A phenylalanine on one of the target's helices sits at the middle of this site, among leucines and a cysteine, with acidic loops on either side. The target is the AP complex subunit sigma from Cryptosporidium, and the binder is a nanobody. The structures and effects described here are predictions from a structural model, plausible but not verified by experiment.

Target sequence: MIHFLLLQNIKGRTRFARWYTILTYKERKYLEEEIQIKIANIENQNISYFNIGNKKIVYKRFSNIYIIVGIDNNDNYLFASCLIQLIAEITQKRLQRISEIDIVYQSKRFSAIIDEIVMGGEVIDTSIPNILKRLRYI

Starting nanobody: EVQLVESGGGLVQAGESLRLSCAASGSDRPILFFGWYRQPPGKQREGVAAILLGIATAMAESVKGRFAISKANAKNTVYLQMNSLRPEDTAVYYCKVLYRNRDYWGQGTQVTVSS

Predicted starting complex, target first:
């Protein structure tokens, strides 16, 4: 199960969030801050995940933005890695670039991309062609 | 009700190749996620490679450049191409699918790489 999806810039500022499980505002802020600290402290290491409490945090950098997925600690980090890659590929096709500026200025379109892929913490039962077709609709 | 059948394991020498396959049956919807995991002797099961929606892939760092995952069109079958095998790749290899928010595992196939 996917608990949340975040995009943070390289300075750790959250530019996009989706919370699929019930978390208080305080818990959300704690996670965002801990994620920023952990990513910043992983220098010269090619680590795609780490743990915070009972959650596994899987992330990847694209240009000046991190795509970050939180899953259960005992859950499949390869699934989260695939999901991050899928989001990046669809975003590239629709917004032409994965960058902080494009995500911020095209936030409605980026939100639509995310919501076509993930609903209620689960990947929507569909195909890439169907997702791209629906996202072409104005 | 989903059943997974792994095949293609065996004994090979270091530097050789194997191709594993995982065939899924018993689903009435498309299976969106396939993953390969392995359990080396005396160690915990670890992720190897995965594919989501037939094209988005992830790969463990230890096998990047040597292994490739692919999915057959029109079939619920995925392949793991394993090239340049090393003794440390010796493990039981398991296929996993995520179907309707549940994990399903195959019985595993043994891969043994002699030096």
């Amino acid at each position: 199960m996917i608990h949340f999806l975040l995009l943070q810039n390289i300075k750790g500022r959250t530019r996009f969030a989706r919370w699929y499980t019930i978390l208080t505002y305080k818990e959300r802020k704690y996670l965002e801050e801990e994620i920023q600290i952990k990513i910043a402290n992983i220098e010269n290491q090619n680590i795609s995940y780490f743990n915070i409490g009972n959650k596994k945090i899987v992330y990847k950098r694209f240009s000046n933005i991190y795509i970050i997925v939180g899953i259960d600690n005992n859950d499949n980090y390869l699934f989260a890695s695939c999901l991050i890659q899928l989001i990046a590929e669809i975003t590239q096709k629709r917004l032409q670039r994965i960058s902080e500026i494009d995500i911020v200025y095209q936030s409605k379109r980026f939100s639509a991309i995310i919501d076509e892929i993930v609903m209620g913490g689960e990947v929507i039962d569909t195909s890439i062609p169907n997702i791209l077709k629906r996202l072409r609709y104005i | 009700e989903v059943q997974l059948v792994e095949s293609g394991g065996g004994l090979v020498q270091a530097g050789e190749s194997l191709r594993l396959s995982c065939a899924a049956s018993g689903s009435d919807r498309p299976i969106l996620f396939f993953g390969w995991y392995r359990q080396p002797p005396g160690k915990q099961r670890e992720g190897v490679a995965a594919i989501l929606l037939g094209i988005a892939t992830a790969m463990a760092e230890s096998v990047k450049g040597r292994f490739a995952i692919s999915k057959a069109n029109a079939k619920n079958t995925v392949y793991l191409q394993m090239n340049s095998l090393r003794p440390e790749d010796t493990a039981v290899y398991y296929c996993k699918v995520l179907y309707r928010n549940r994990d399903y595992w195959g019985q595993g196939t043994q891969v043994t790489v002699s030096s």

Residues are numbered sequentially along each chain, without an antibody numbering scheme. At the start, the binder's Phe33 (CDR1), Leu52 (CDR2) and Leu98 (CDR3) surround target Phe79, while its Arg29 forms a salt bridge with target Asp125. Every replacement is made in the binder, on the best design so far.

The first step changes phenylalanine 33 to aspartate, alanine 56 to glutamate in CDR2 and leucine 98 to arginine, which is predicted to hurt binding badly. The model finds no reliable placement for the nanobody. The original residues lie against target Asn76, Leu78, Phe79 and Leu86, so putting three charges on a mostly nonpolar surface is a likely cause. The starting design stays.

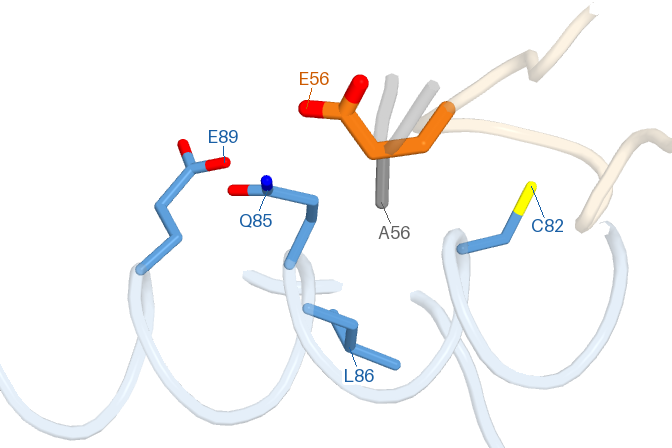
Alanine 56 to glutamate near target Cys82, Gln85, Leu86 and Glu89, with the old side chain gray, the new one orange and target residues blue. Each close-up shows one of several predicted models, with close polar atoms joined by dashes; some don't hold up in repeat predictions, and the text doesn't count them.

With alanine 58 to glycine in CDR2, the modelled binder appears to bind much less tightly. The alanine rests on target Ser81 and Cys82, whereas glycine only grazes Leu78 and Cys82. The nanobody shifts, and its Phe33 and framework Tyr37 both leave target Leu78. The methyl group may help seat the binder on the helix, and it is retained.

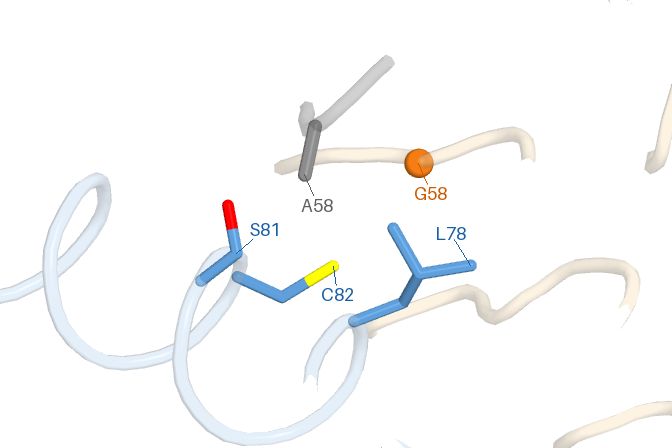
Alanine 58 to glycine beside target Leu78, Ser81 and Cys82.

The computed outcome of leucine 52 to phenylalanine is a loss. Both side chains reach target Phe79, Cys82, Leu83 and Leu86. Nearby, however, the binder's Tyr37, Leu53 and Ala58 each give up a helix contact, while new contacts form with target Leu132 and Tyr137. In this pose the ring may nudge its neighbors off the helix. Leucine stays.

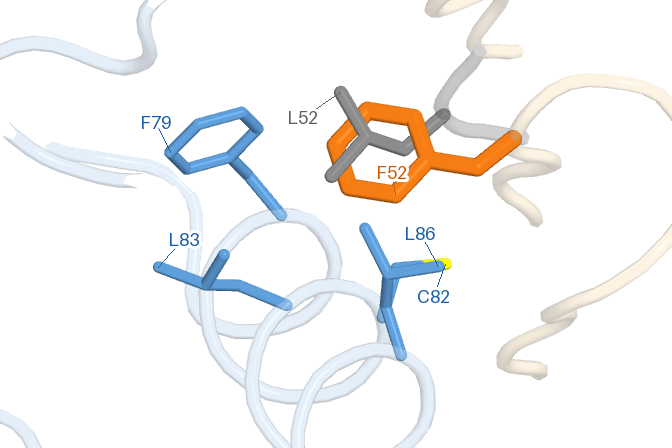
Leucine 52 to phenylalanine among target Phe79, Cys82, Leu83 and Leu86.

Introduce phenylalanine 33 to isoleucine, together with leucine 53 to tyrosine and alanine 58 to valine in CDR2, and the prediction is a steep decline in binding. Leu53 originally touches target Leu86 and Ile128, but the variant has no dependable pose to compare. The two larger CDR2 residues might crowd the interface, although no single replacement can be blamed. The set is dropped.

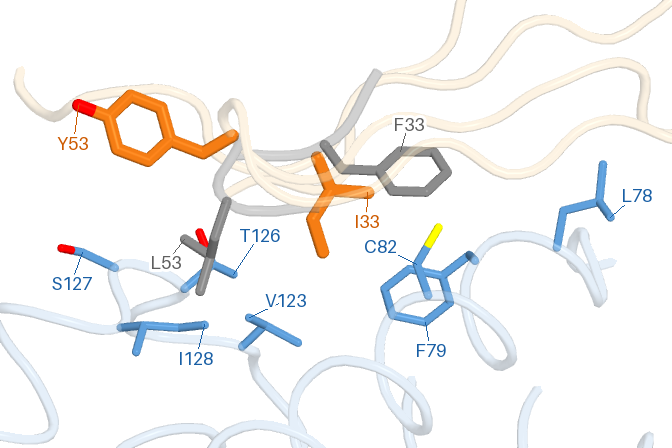
Leucine 53 to tyrosine and phenylalanine 33 to isoleucine, with target Leu78, Phe79, Thr126 and Ile128.

With isoleucine 51 to serine in CDR2, the binder is expected to fall far below the best design so far. Ile51 only brushes target Cys82, so direct contact does not explain why the model can no longer place the nanobody with confidence. This position usually faces the nanobody's own core, and the isoleucine, which is kept, may support the loop.

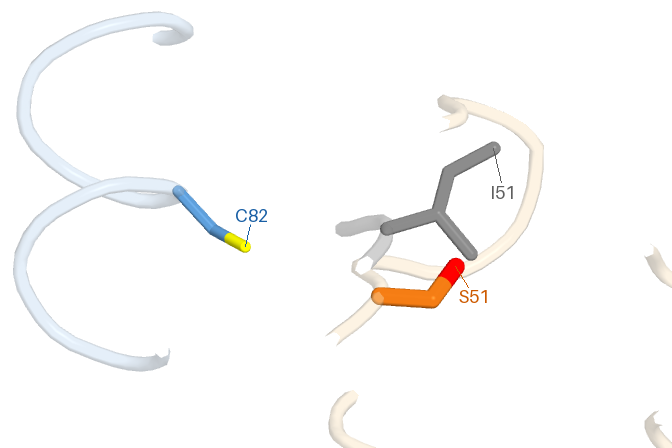
Isoleucine 51 to serine near target Cys82.

Our model estimates that alanine 56 to leucine greatly diminishes binding. The alanine lies against target Leu86, and the leucine variant yields no trustworthy complex. A branched side chain may not fit there in the starting orientation, even beside a nonpolar partner. The starting design still leads.

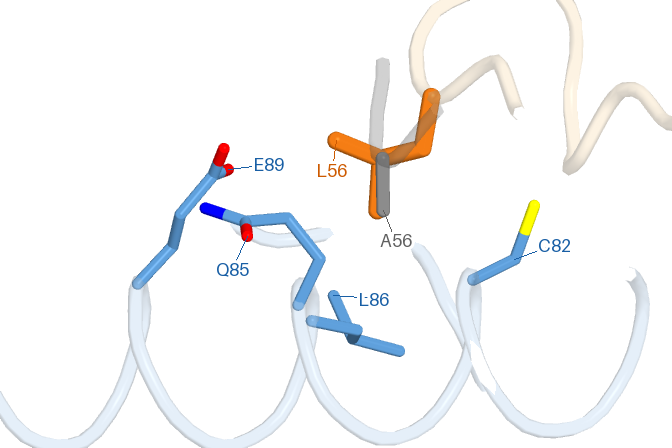
Alanine 56 to leucine near target Cys82, Gln85, Leu86 and Glu89.

Changing phenylalanine 33 to isoleucine, leucine 53 to glutamine and isoleucine 55 to phenylalanine in CDR2 is predicted to help binding. Where Ile55 meets only target Ile128, Phe55 spans Gln85, Leu86 and Ile128, a broad surface that suits a flat ring. Gln53 trades nonpolar contacts for a hydrogen bond from its backbone to target Thr126. Ile33 keeps target Phe79 and exchanges Asn76 and Leu78 for Val123.

The nanobody shifts as well, bringing its Leu32 onto target Ile124 and Thr126 and drawing its Ala56 away from target Leu86. This step cannot divide the credit among the three replacements, and all are carried forward in the new best design so far.

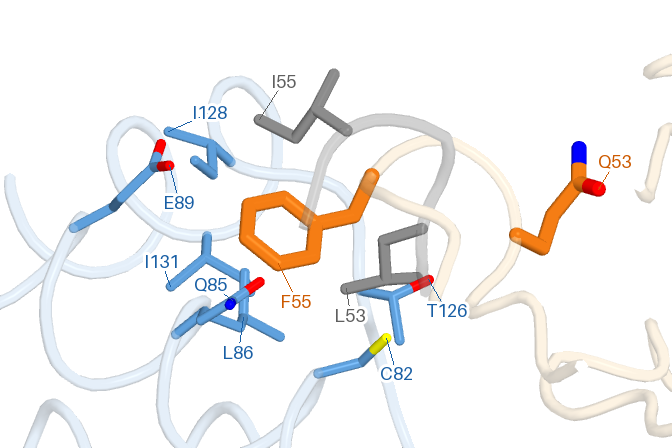
Isoleucine 55 to phenylalanine and leucine 53 to glutamine, with target Gln85, Leu86, Thr126 and Ile128.

With leucine 32 to histidine in CDR1, the binder appears in the model to bind less tightly. Histidine keeps the leucine's contacts with target Ile124, Asp125 and Thr126 and adds a hydrogen bond to the backbone of Val123. That bond may not repay the cost of stripping water from a polar ring, so leucine remains.

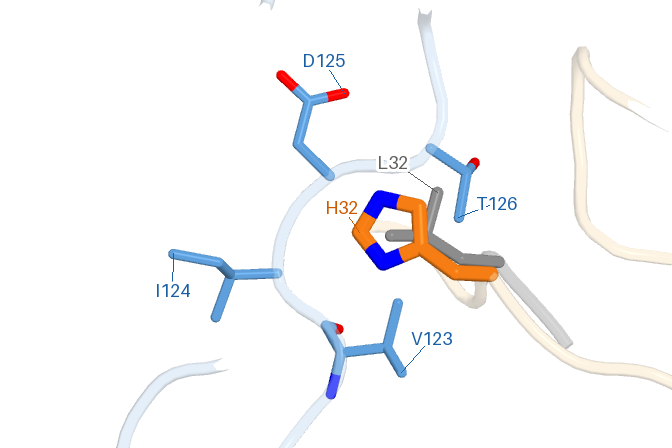
Leucine 32 to histidine along target Val123, Ile124, Asp125 and Thr126.

The predicted outcome of arginine 29 to tyrosine, alanine 50 to asparagine and leucine 52 to phenylalanine is essentially no change. Tyr29 forfeits the arginine's salt bridge, which in this pose is with target Glu122. Asn50, in CDR2, touches target Leu78 and Phe79 as alanine does, and Phe52 adds target Leu86 and Val123. Gains and losses may cancel, and the set is not adopted.

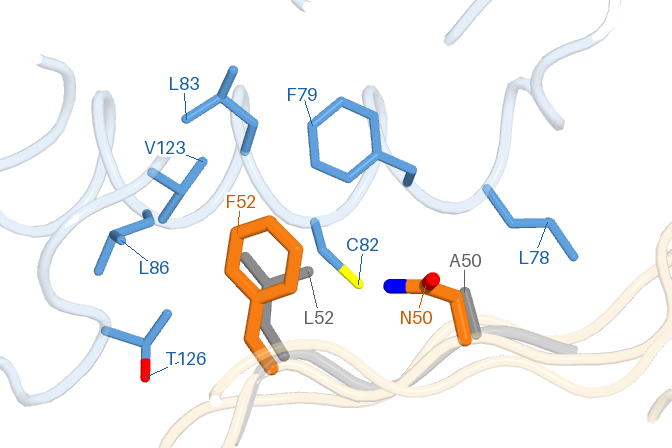
Leucine 52 to phenylalanine and alanine 50 to asparagine, with target Leu78, Phe79, Leu86 and Val123.

Introduce leucine 52 to phenylalanine, phenylalanine 55 to isoleucine and leucine 98 to isoleucine, and what you get is a sharp decline in computed binding. Phe52 gains target Val123 and Ile98 still meets target Phe79, but Ile55 no longer reaches target Gln85. The binder's Leu32 also slips off target Ile124 and Thr126. Losing the ring at 55 is a plausible contributor, and none of the three is kept.

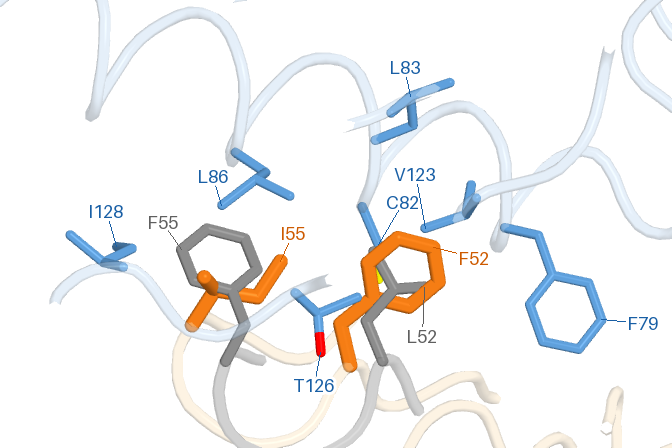
Leucine 52 to phenylalanine and phenylalanine 55 to isoleucine, with target Phe79, Leu86, Val123 and Ile128.

With leucine 32 to alanine, plus arginine 100 to lysine and asparagine 101 to glycine in CDR3, the binder is predicted to rank far below the best design so far. Ala32 hardly reaches the target loop that leucine covers. Lys100 stays on target Glu122 and adds a backbone hydrogen bond, but Gly101 loses the asparagine's contact with target Met1 and its bond to the Gly120 backbone. The two truncations probably cost more than lysine offers, and the set is discarded.

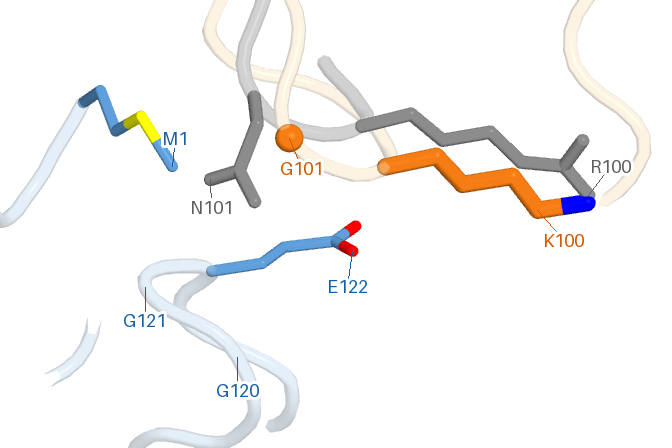
Asparagine 101 to glycine and arginine 100 to lysine, with target Met1, Gly120, Gly121 and Glu122.

Our model estimates that leucine 32 to phenylalanine, phenylalanine 55 to glycine and aspartate 103 to glutamate in CDR3 together diminish binding severely. Phe32 extends to target Val123, and Glu103 remains near the like charge of target Asp75. Gly55 makes no lasting contact, and the binder's Leu52 slides from target Phe79 toward Leu86. The missing ring again looks suspect, though it is not isolated here. Nothing is carried forward.

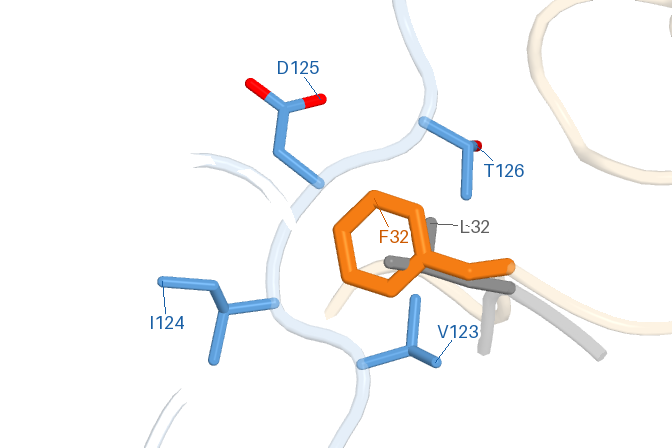
Leucine 32 to phenylalanine along target Val123, Ile124, Asp125 and Thr126.

The phenylalanine 55 to asparagine change, made alone, is predicted to hurt binding greatly. The small polar side chain holds none of the ring's contacts with target Gln85, Leu86 and Ile128. The binder's Leu52 also leaves target Phe79, which suggests that the ring steadies the rest of CDR2. Phenylalanine stays.

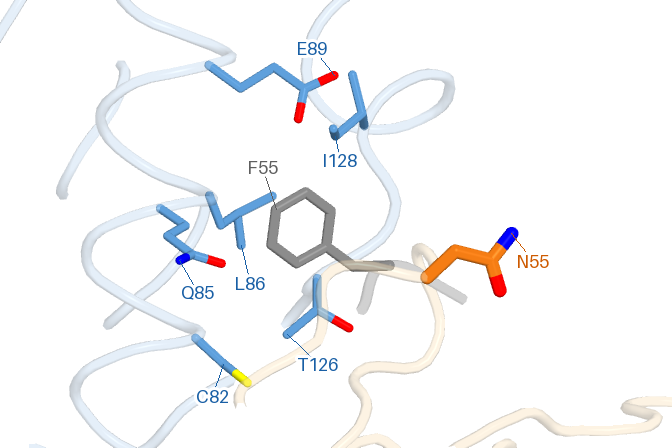
Phenylalanine 55 to asparagine near target Gln85, Leu86, Glu89 and Ile128.

With alanine 56 to lysine, the modelled binder appears to bind about as tightly. In the shifted pose alanine barely reaches target Cys82, and the long, flexible lysine finds a salt bridge with target Glu89. An exposed charge pair competes with water and may add little, while the binder's Leu32 loses target Thr126. Alanine is retained.

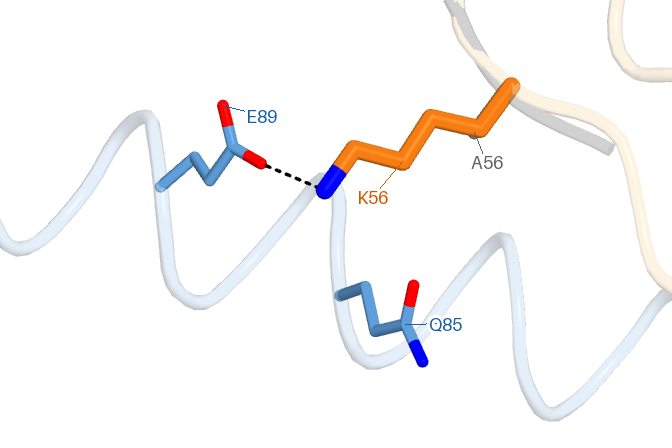
Alanine 56 to lysine beside target Gln85 and Glu89.

The computed outcome of phenylalanine 55 to isoleucine on its own is a large loss. Isoleucine keeps only target Leu86 of the ring's three partners, and the binder's Leu52 comes away from target Phe79 and Leu83. Nonpolar character alone seems insufficient in this pose, where the ring's reach probably matters too. Phe55 remains.

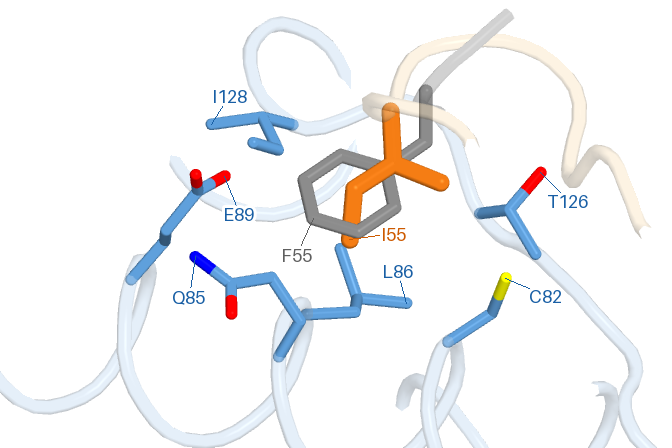
Phenylalanine 55 to isoleucine near target Gln85, Leu86, Glu89 and Ile128.

Introduce leucine 98 to methionine, asparagine 101 to glutamine and aspartate 103 to tyrosine, and predicted binding shows no real shift. Met98 keeps target Phe79. Tyr103 removes a negative charge near target Asp72 and Asp75 and hydrogen-bonds to Asp75 and the Met1 backbone. Gln101, however, loses target Met1 and the bond to the Glu122 backbone. These effects may offset each other, and the best design so far is unchanged.

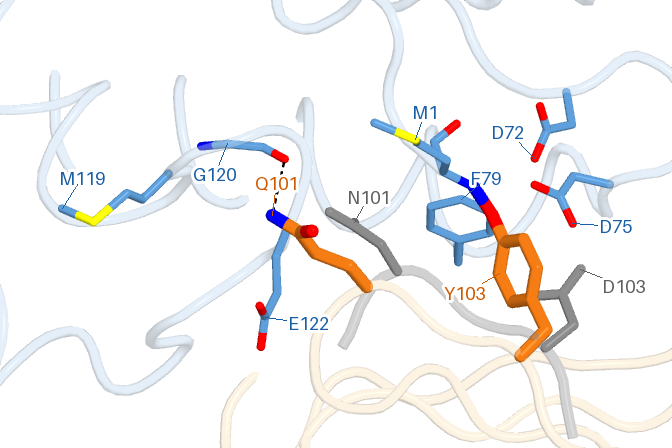
Asparagine 101 to glutamine and aspartate 103 to tyrosine, with target Met1, Asp72, Asp75, Gly120 and Glu122.

With threonine 57 to alanine in CDR2, the binder is expected to rank above the best design so far. Both residues only skim target Cys82, so the contacts do not explain the gain. Alanine might let the loop settle more easily, and it is kept.

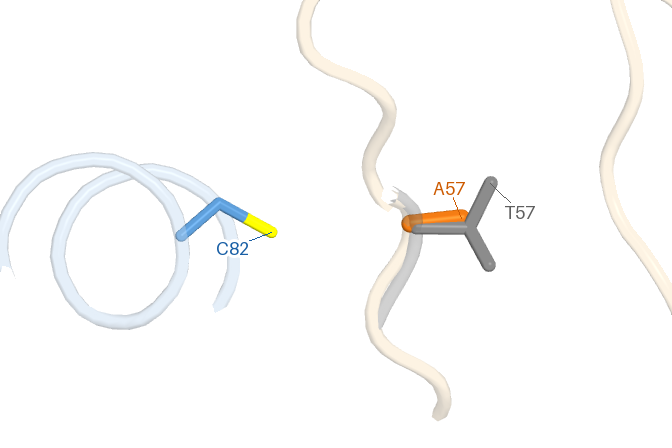
Threonine 57 to alanine near target Cys82.

This design is the best overall, differing from the start by Ile33, Gln53, Phe55 and Ala57. Its interface is modelled with confidence, and it is predicted to bind far better than the starting nanobody.

Final nanobody: EVQLVESGGGLVQAGESLRLSCAASGSDRPILIFGWYRQPPGKQREGVAAILQGFAAAMAESVKGRFAISKANAKNTVYLQMNSLRPEDTAVYYCKVLYRNRDYWGQGTQVTVSS

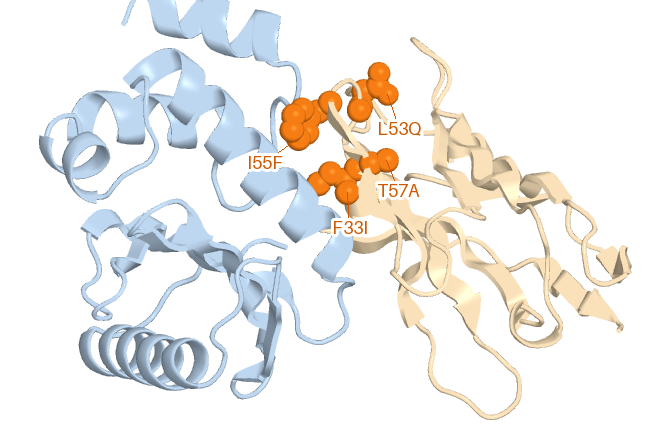
The whole final complex, with the target pale blue, the binder pale orange and the side chains that differ from the start as orange spheres.

For this target, the predictions favor nonpolar side chains around its Phe79, supplied by the binder's Ile33, Ala50, Leu52 and Leu98. The clearest preference is for phenylalanine at binder position 55, lying across target Gln85, Leu86, Glu89 and Ile128. Leucine at 32 suits the target loop from Ile124 to Thr126, and Ile51, Ala57 and Ala58 are favored despite little direct contact. At the rim, the binder's Gln53 and Asn101 provide hydrogen bonds, and its Arg29 and Lys96 pair with target Glu122 and Asp75, though none of these is tested alone.

The predictions argue against loading the nonpolar center with charges, putting a smaller residue at 55, making 32 or 51 polar, or trimming 58 to glycine. Extra bulk at 52 or 56 is unfavorable in the starting pose and brings no net gain in the shifted one. An added hydrogen bond or salt bridge is not enough by itself to improve predicted binding.